Target, an anti-sigma factor antagonist from Thermotogales: MQKSVMGDVVKFVIPEELELTNAQQIKKMIYEDAFEKGFKKVILDFSKTKYIDSTGLGVMVAIHKQALMNAGAVVFLHLDSNIKNLLKMTALDRILNIYDNEEEAVEFLNK
Starting binder, a nanobody: EVQLVESGGGVVQPGGSLRLSCVASRIGYTIEAAAWYRQTPGNQRDWLATILDEAITAYADSVKGRFTVSRDNAKNTVYLQMNSLRPEDTALYYCRDIFGGYWGQGTLVTVSS

This is the structural model for those sequences.
Amino acid sequence: MQKSVMGDVVKFVIPEELELTNAQQIKKMIYEDAFEKGFKKVILDFSKTKYIDSTGLGVMVAIHKQALMNAGAVVFLHLDSNIKNLLKMTALDRILNIYDNEEEAVEFLNK
Amino acid sequence: EVQLVESGGGVVQPGGSLRLSCVASRIGYTIEAAAWYRQTPGNQRDWLATILDEAITAYADSVKGRFTVSRDNAKNTVYLQMNSLRPEDTALYYCRDIFGGYWGQGTLVTVSS
Repeated sequence: MQKSVMGDVVKFVIPEELELTNAQQIKKMIYEDAFEKGFKKVILDFSKTKYIDSTGLGVMVAIHKQALMNAGAVVFLHLDSNIKNLLKMTALDRILNIYDNEEEAVEFLNK
Repeated sequence: EVQLVESGGGVVQPGGSLRLSCVASRIGYTIEAAAWYRQTPGNQRDWLATILDEAITAYADSVKGRFTVSRDNAKNTVYLQMNSLRPEDTALYYCRDIFGGYWGQGTLVTVSS
């Protein structure tokens, strides 16, 4: 999973699928490489992601909650329209920080 | 198969209060994240509130300040406390399990004098 650091912001590029078989590994990598290293500002880049199941949604929520507990935030960047519709249907779009522009995402995280 | 069961609906006067409850029918099933919706005849279901856990909630503008979503994890129950009820709150109220995608059958709330 591709990772990049821009000052105090860490970005992870999520693979093509986030689902039952890989969701816990991806969560573990983000916890170890962001939260355990003291990052409070996280971008999850979904530009490559085409499919998310209920386990993947649970991981997105878990990461959101952990960032808040650390007095930080996570942004969900470049979600495709089908995934955005899933979030709207579940009302998670009302809770999660969703952006289509990386610069705006960084501005949100720096507030 | 999991079904959610809403309860607590009834007839109440304007300005009154009701508390709705939502539980899962299957023993051992945990409602990890839930949302409340309401529906009037001929209309789509309107989202009202979402709860991820005790501290992470969101509300529709139409109910913010009047409705409170909460949960009791020991009872695996999700609640919607509705205060300052108005005639336009009359609707069928649904609970949804966000991660399982399950709905309840609805509980009717009628606000009239």

Proteins of this family help control transcription by binding anti-sigma factors, which frees the sigma factors those would otherwise hold. The structures and the outcomes described here all come from a structure prediction model; nothing was measured in an assay, and whether any of these nanobodies really binds is unknown.

The site on the target is formed mostly by helices. One stretch supplies S54, L57, G58, V61, H64, K65 and L68; the other supplies M89, T90, L92, R94 and I95, with A91 in a loop. Much of this surface is greasy, but K65 and R94 bring positive charge, and the backbone of M89 offers a hydrogen-bonding partner.

In the starting model, the binder met this surface with its framework and with CDR2 and CDR3, its second and third variable loops. From the framework, Y37 hydrogen-bonded to the backbone of M89 and W47 lay against A91 and R94. In CDR2, T50 touched I95, L52 touched V61 and I95, I56 touched K65, L68 and I95, A58 touched R94 and I95, and D53 formed a salt bridge with K65. In CDR3, R96 hydrogen-bonded to the backbone of M89, I98 rested on T90 and L92, and F99 covered L57, G58 and V61. Each step below changed one or two binder residues and was compared with the parent sequence, meaning the best design up to that point.

Step 1 was T50→V in CDR2. The threonine touched the target's I95. Valine is about the same size but has a methyl group in place of the hydroxyl. The change is expected to help, and it was carried into the parent sequence. In the new model, V50 touched A91 as well as I95, and L52 gained a contact with K65, while A58 lost its contact with I95. A likely reason is that a fully nonpolar side chain suits the nonpolar A91 and I95 better than one carrying a hydroxyl.

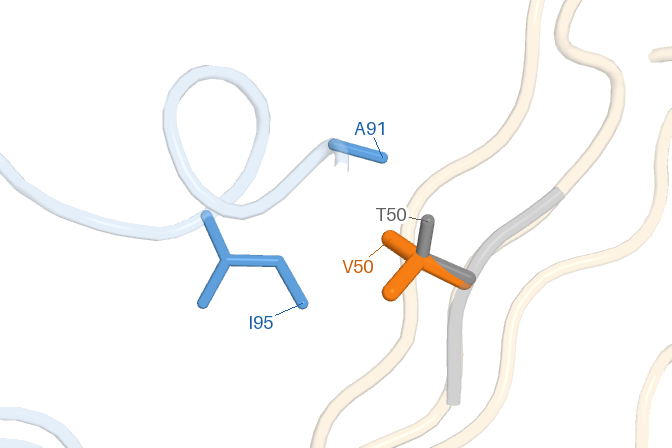
Close-up of T50→V beside the target's A91 and I95, with the old side chain in gray, the new one in orange and the target's residues in blue. The close-ups each come from a single predicted structure, whose polar contacts are dashed; the text follows the consensus of the predictions, so the two can differ.

Step 2 was I98→W in CDR3, replacing a mid-sized aliphatic side chain with the largest aromatic one. I98 rested on the target's T90 and L92. The change is predicted to be severely damaging, so the parent sequence was kept. The model did not settle on a reliable placement for the variant, so no new contacts can be described. The extra bulk of tryptophan may simply be too much for the space I98 filled.

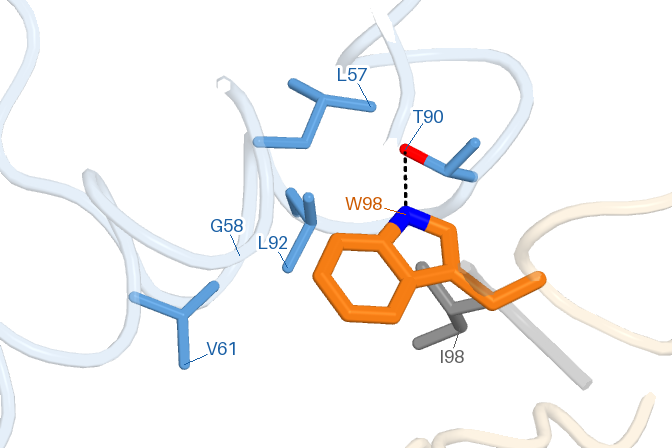
Close-up of I98→W with the target's L57, G58, V61, T90 and L92.

Step 3 combined A35→E in CDR1 with I56→W in CDR2. A35 only grazed the target's A91, while I56 touched K65, L68 and I95. The first change adds a negative charge and the second a large aromatic ring. Together they are expected to hurt badly, and neither was kept. The variant had no dependable pose, and because the two changes came as a pair, the damage cannot be assigned to either one.

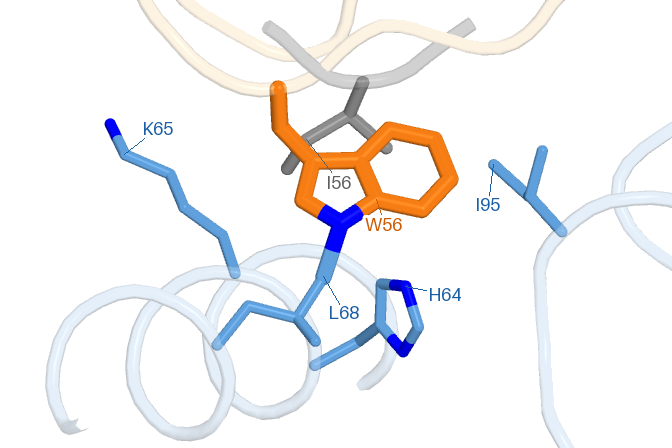
Close-up of I56→W with the target's H64, K65, L68 and I95.

Step 4 was L52→F in CDR2. L52 touched the target's V61, K65 and I95, and phenylalanine would keep the position nonpolar while making it larger, flat and aromatic. The change is predicted to be damaging, though not among the most severe losses so far, and the parent sequence stayed in place. The model gave no trustworthy view of F52 at the interface. One plausible reading is that the ring is too big for a place that leucine filled.

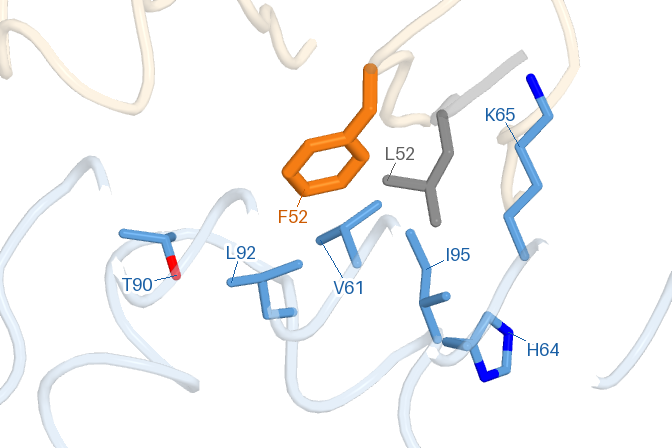
Close-up of L52→F with the target's V61, H64, K65, T90, L92 and I95.

Step 5 paired I56→P in CDR2 with F99→Y in CDR3. I56 touched the target's K65, L68 and I95; F99 covered L57, G58 and V61. Proline restricts the backbone, while tyrosine adds a hydroxyl to the ring. The pair is expected to hurt a great deal, and the parent sequence was unchanged. With no confident placement for either new residue, and no variant here testing them separately, the share of each in the loss is unknown.

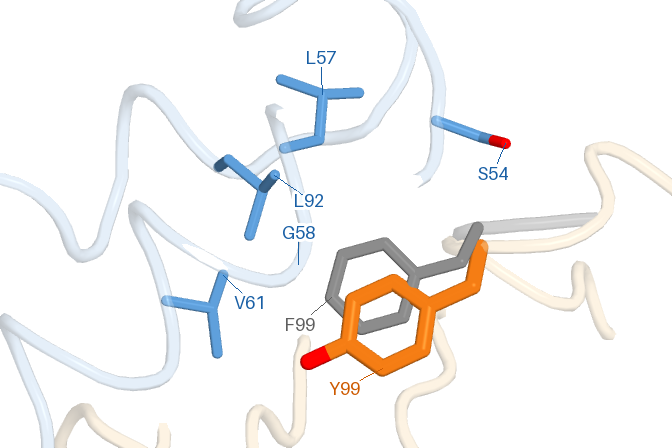
Close-up of F99→Y, laid onto the earlier design's pose, with the target's S54, L57, G58, V61 and L92.

Step 6 was A58→L in CDR2. By this point A58 touched only the target's R94. Leucine offers more nonpolar surface but needs more room. The change is predicted to be strongly damaging and was dropped. The model could not place the variant reliably. The likeliest cause is size: the larger side chain may not fit where alanine did.

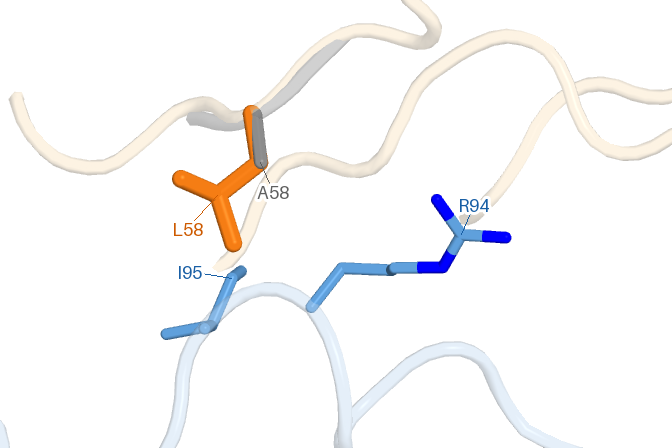
Close-up of A58→L, laid onto the earlier design's pose, with the target's R94 and I95.

Step 7 was D53→N in CDR2. In the parent sequence D53 made only slight contact with the target's K65, rather than the salt bridge of the starting model. Asparagine is nearly the same size and still polar, but has no charge. The change is expected to hurt severely, so D53 was retained. The variant's pose was too uncertain to read. Losing a negative charge near a lysine could contribute, but so slight a contact does not account comfortably for so large a loss.

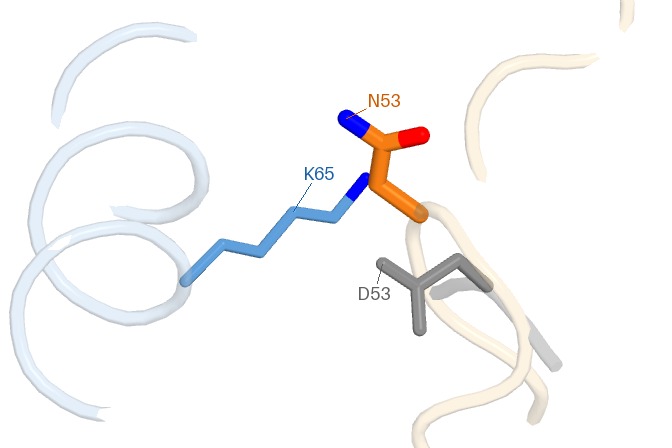
Close-up of D53→N, laid onto the earlier design's pose, with the target's K65.

Step 8 was F99→L in CDR3. F99 covered the target's L57, G58 and V61, and the change trades its aromatic ring for a smaller aliphatic side chain. It is predicted to be highly advantageous, and L99 joined the parent sequence. The new residue touched L57 and G58 but no longer V61, so the contacts alone do not explain the gain. Perhaps a smaller nonpolar side chain sits more comfortably here than a bulky ring.

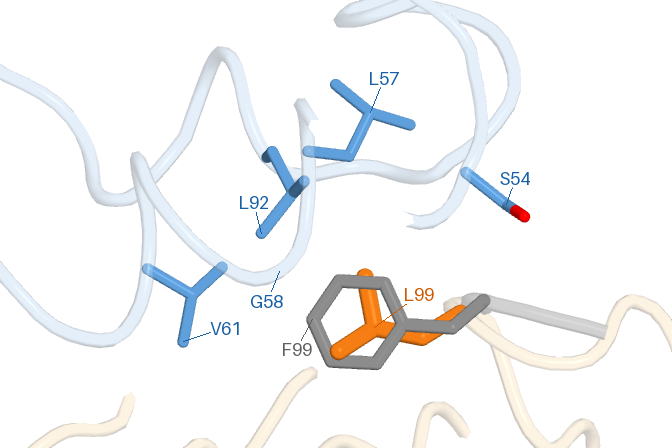
Close-up of F99→L with the target's S54, L57, G58, V61 and L92.

Step 9 was I56→L in CDR2. I56 touched the target's K65, L68 and I95. Leucine has the same number of carbons and is just as nonpolar, but branches at a different point. The change is expected to hurt, and isoleucine stayed. L56 touched H64, K65 and L68, so it gained H64 but lost I95. That lost nonpolar contact is a reasonable, if partial, explanation, and it suggests that shape matters here as well as greasiness.

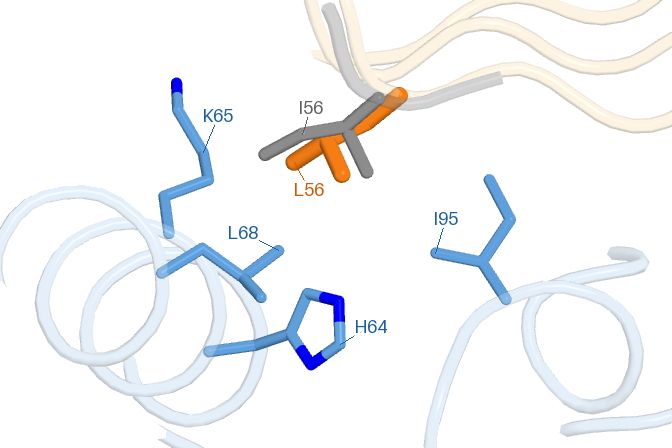
Close-up of I56→L with the target's H64, K65, L68 and I95.

Step 10 was T57→V in CDR2, the same kind of swap as in step 1, but at a residue with no steady contact with the target. The change is predicted to be tolerated, with next to no effect either way, and it was not carried forward. V57 had no steady contact either. Elsewhere, I56 gained H64 and Y37 lost its hydrogen bond to the backbone of M89. A side chain that does not meet the target would be expected to matter little.

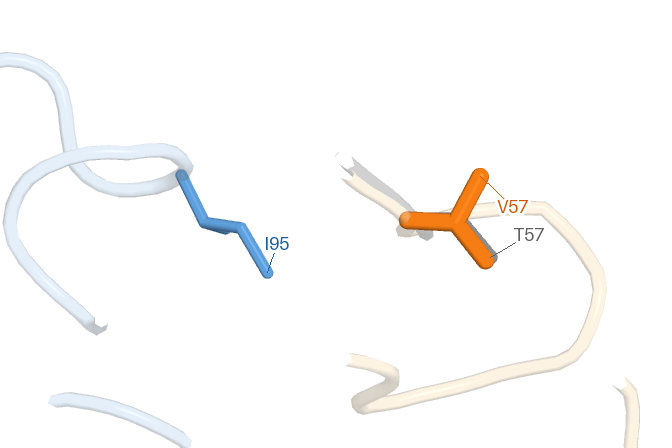
Close-up of T57→V with the target's I95.

Step 11 was L52→Q in CDR2. L52 touched the target's V61, K65 and I95. Glutamine is of similar size, but ends in a polar amide. The change is predicted to be very damaging, and the parent sequence held. This time the variant could be seen in place: Q52 hydrogen-bonded to the backbone of V61 and still touched V61 and I95, while I56 gained H64 and V50 lost I95. The new hydrogen bond evidently did not make up for the change, probably because a polar group is a poor match for nonpolar V61 and I95.

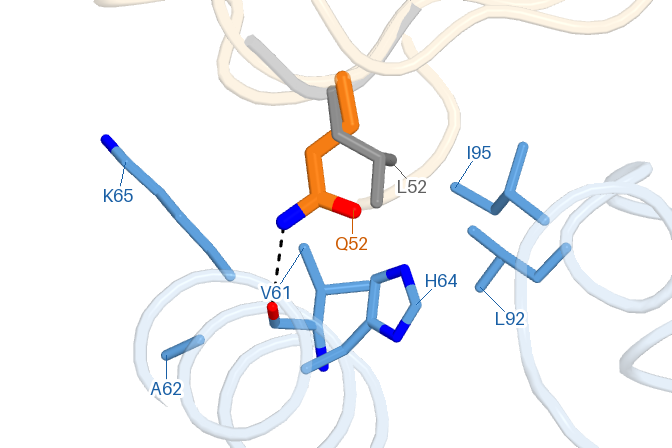
Close-up of L52→Q with the target's V61, A62, H64, K65, L92 and I95.

Step 12 combined V50→T and L52→Y, both in CDR2. V50 touched the target's A91 and I95; L52 touched V61, K65 and I95. The first change restores the starting residue, and the second brings in a large aromatic ring with a hydroxyl. Together they are expected to hurt badly, and both were set aside. No reliable pose emerged. Step 1 had already favored valine over threonine at position 50, but this pair does not show how much of the loss belongs to Y52.

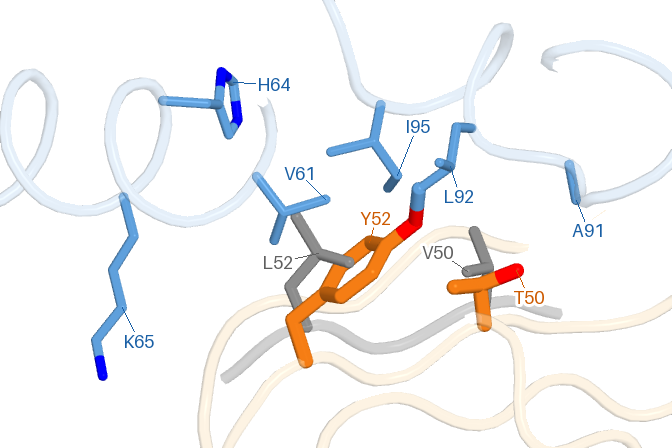
Close-up of V50→T and L52→Y with the target's V61, H64, K65, A91, L92 and I95.

Step 13 was V50→M in CDR2. V50 touched the target's A91 and I95, and methionine keeps the position nonpolar with a longer, more flexible side chain. The change is predicted to be severely damaging, and V50 remained. M50 touched A91, L92 and I95, one residue more than valine had. More contact therefore did not mean a better prediction. The added length may cost more than the extra contact returns.

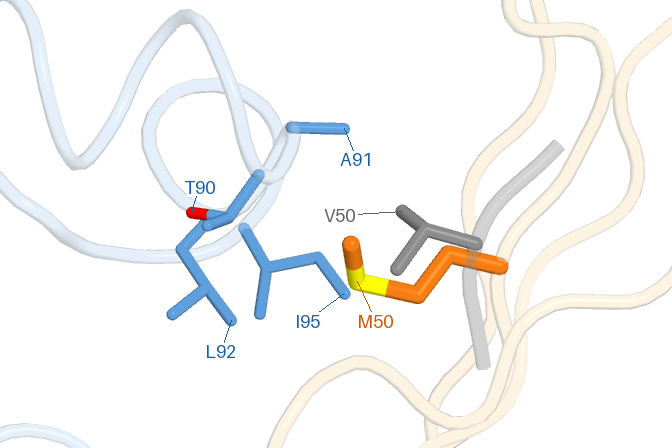
Close-up of V50→M with the target's T90, A91, L92 and I95.

Step 14 paired A33→V in CDR1 with I98→N in CDR3. A33 had no steady contact with the target, while I98 rested on T90 and L92. The pair enlarges one nonpolar side chain and replaces another with a polar one. It is expected to help greatly, and both changes entered the parent sequence. V33 now touched L92, and N98 touched T90 and hydrogen-bonded to its backbone. In exchange, Y37 lost its hydrogen bond to the backbone of M89 and L99 lost G58. The new contacts offer a plausible reason for the gain, but the two changes were never tested apart, so neither can claim it.

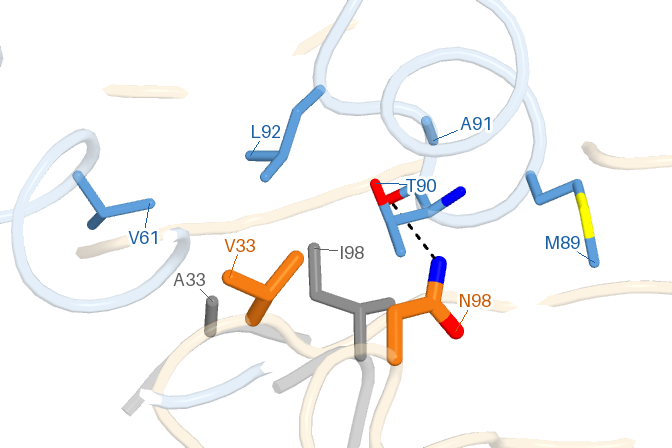
Close-up of A33→V and I98→N with the target's V61, M89, T90, A91 and L92.

Step 15 was V50→Y in CDR2. V50 touched the target's A91 and I95, and tyrosine would bring a large aromatic ring and a hydroxyl. The change is predicted to be heavily damaging, so valine stayed. The model offered no dependable placement for Y50. Its size is the simplest suspect, since the position had held a much smaller side chain.

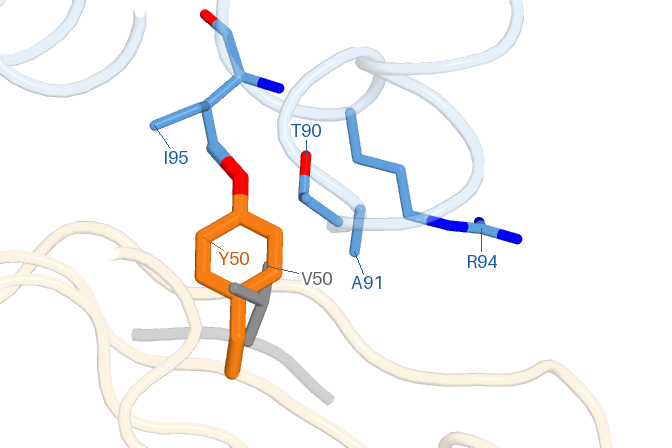
Close-up of V50→Y with the target's T90, A91, R94 and I95.

Step 16 combined I56→W in CDR2 with N98→L in CDR3. In the current parent sequence I56 touched the target's H64, K65, L68 and I95, while N98 touched T90 and hydrogen-bonded to its backbone. Leucine cannot make a side-chain hydrogen bond. The pair is expected to hurt severely, and neither change was kept. The variant's pose was unreliable. Both the bulk of W56 and the lost polarity at position 98 are possible causes, and this step cannot separate them.

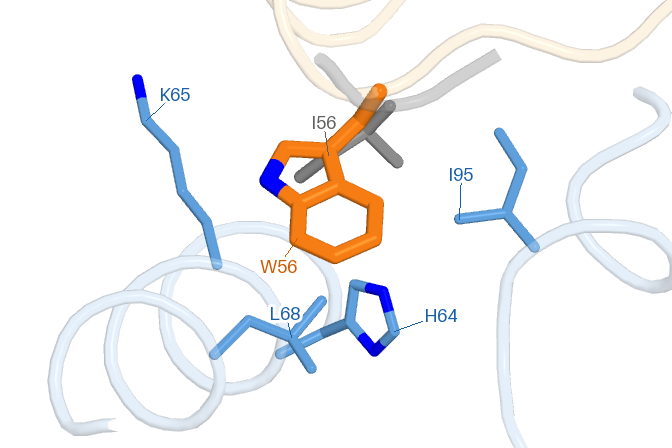
Close-up of I56→W with the target's H64, K65, L68 and I95.

Step 17 returned to D53→N in CDR2, now in a parent sequence that also carried V33, N98 and L99. D53 again made only slight contact with the target's K65. This time the change is predicted to be tolerated, leaving the design essentially level with its parent, and D53 was kept. N53 made the same slight contact with K65. The outcome differs sharply from step 7, and the contacts do not say why; the effect of this change seems to depend on the rest of the sequence.

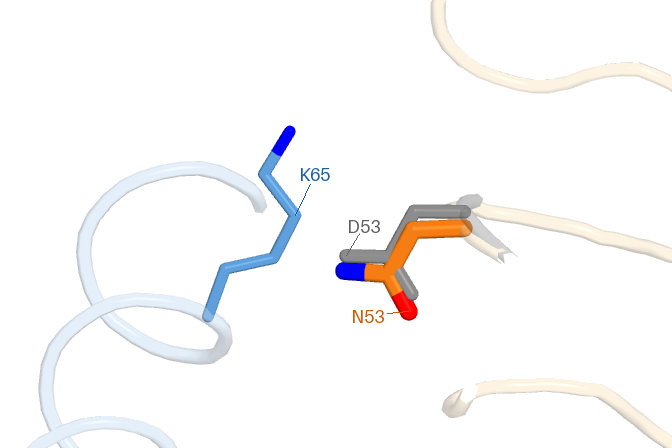
Close-up of D53→N with the target's K65.

Step 18 was V50→T in CDR2, this time alone. V50 touched the target's A91 and I95. The change is expected to hurt, and the parent sequence kept its valine. T50 touched I95 but not A91; A58 gained I95 while I56 lost it. This mirrors step 1, and the same inference fits: the hydroxyl suits these nonpolar neighbors less well than a methyl group.

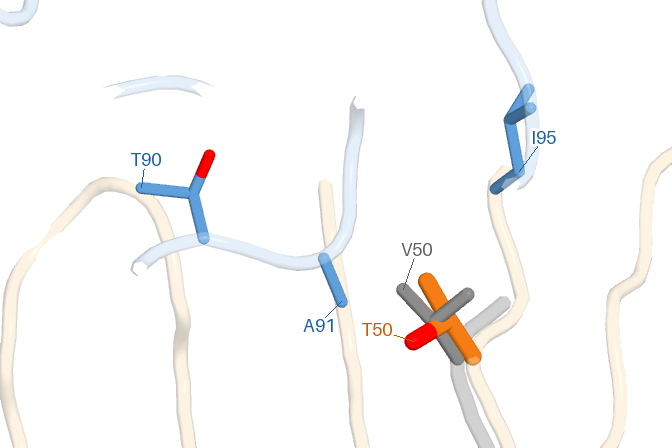
Close-up of V50→T with the target's T90, A91 and I95.

Step 19 was R96→Y in CDR3. The side chain of R96 hydrogen-bonded to the backbone of the target's M89. Tyrosine is also able to hydrogen-bond, but it is aromatic and uncharged. The change is predicted to be profoundly damaging, and R96 was retained. The variant could not be placed with confidence, so it is unclear whether Y96 meets M89 at all. Loss of arginine's hydrogen bond is a likely contributor.

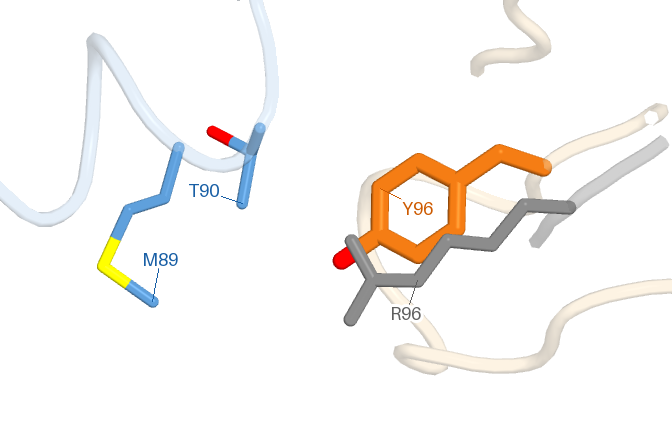
Close-up of R96→Y with the target's M89 and T90.

The best design overall was therefore the parent sequence set at step 14, which carries A33→V, T50→V, I98→N and F99→L. It is predicted to be much better than the starting binder.

Final binder: EVQLVESGGGVVQPGGSLRLSCVASRIGYTIEVAAWYRQTPGNQRDWLAVILDEAITAYADSVKGRFTVSRDNAKNTVYLQMNSLRPEDTALYYCRDNLGGYWGQGTLVTVSS

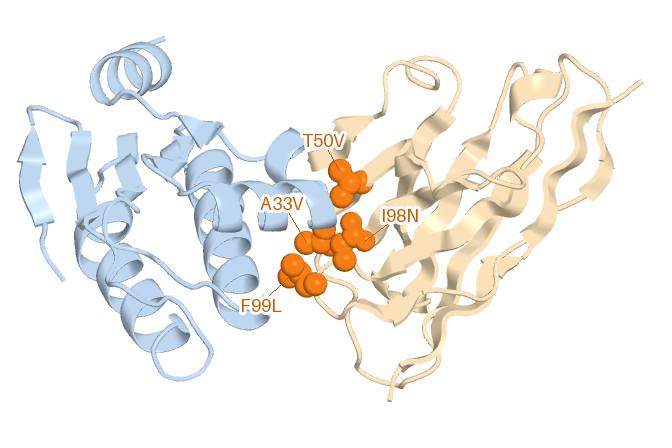
The whole final complex, with the target in pale blue, the binder in pale orange and the side chains that differ from the start shown as orange spheres.

What this target wants from a binder, as far as these predictions go, is a closely fitted nonpolar center with a few well-placed polar contacts around it. The center is CDR2. At position 50, which faces A91 and I95, the predictions favor valine: threonine was worse, and methionine and tyrosine much worse, so the side chain should be both compact and nonpolar. At position 52, which faces V61, K65 and I95, they favor leucine over phenylalanine and, more strongly, over glutamine; tyrosine was tried only alongside another change. At position 56, isoleucine reaches H64, K65, L68 and I95, and even leucine was worse. Tryptophan and proline there appeared only in damaging pairs, so the case against them is weaker. At position 58, against R94, alanine is favored over leucine.

In CDR3, the predictions favor keeping arginine at position 96, where it hydrogen-bonds to the backbone of M89, and leucine rather than phenylalanine at position 99, against L57. Position 98, beside T90, did poorly with tryptophan. Asparagine there did well together with valine at position 33, which touches L92, so the two are best treated as a set until they are tested apart.

Two positions call for less certainty. Replacing D53, near K65, was very costly in one parent sequence and harmless in another, so keeping the aspartate is the cautious choice. Position 57 has no steady contact with the target and accepted valine without benefit.

What to avoid, then, is bulk at positions 50 and 58, a polar side chain at position 52, and the assumption that more contacts mean a better binder: methionine at position 50 added a contact and was predicted to be much worse, while leucine at position 99 gave one up and was predicted to be much better.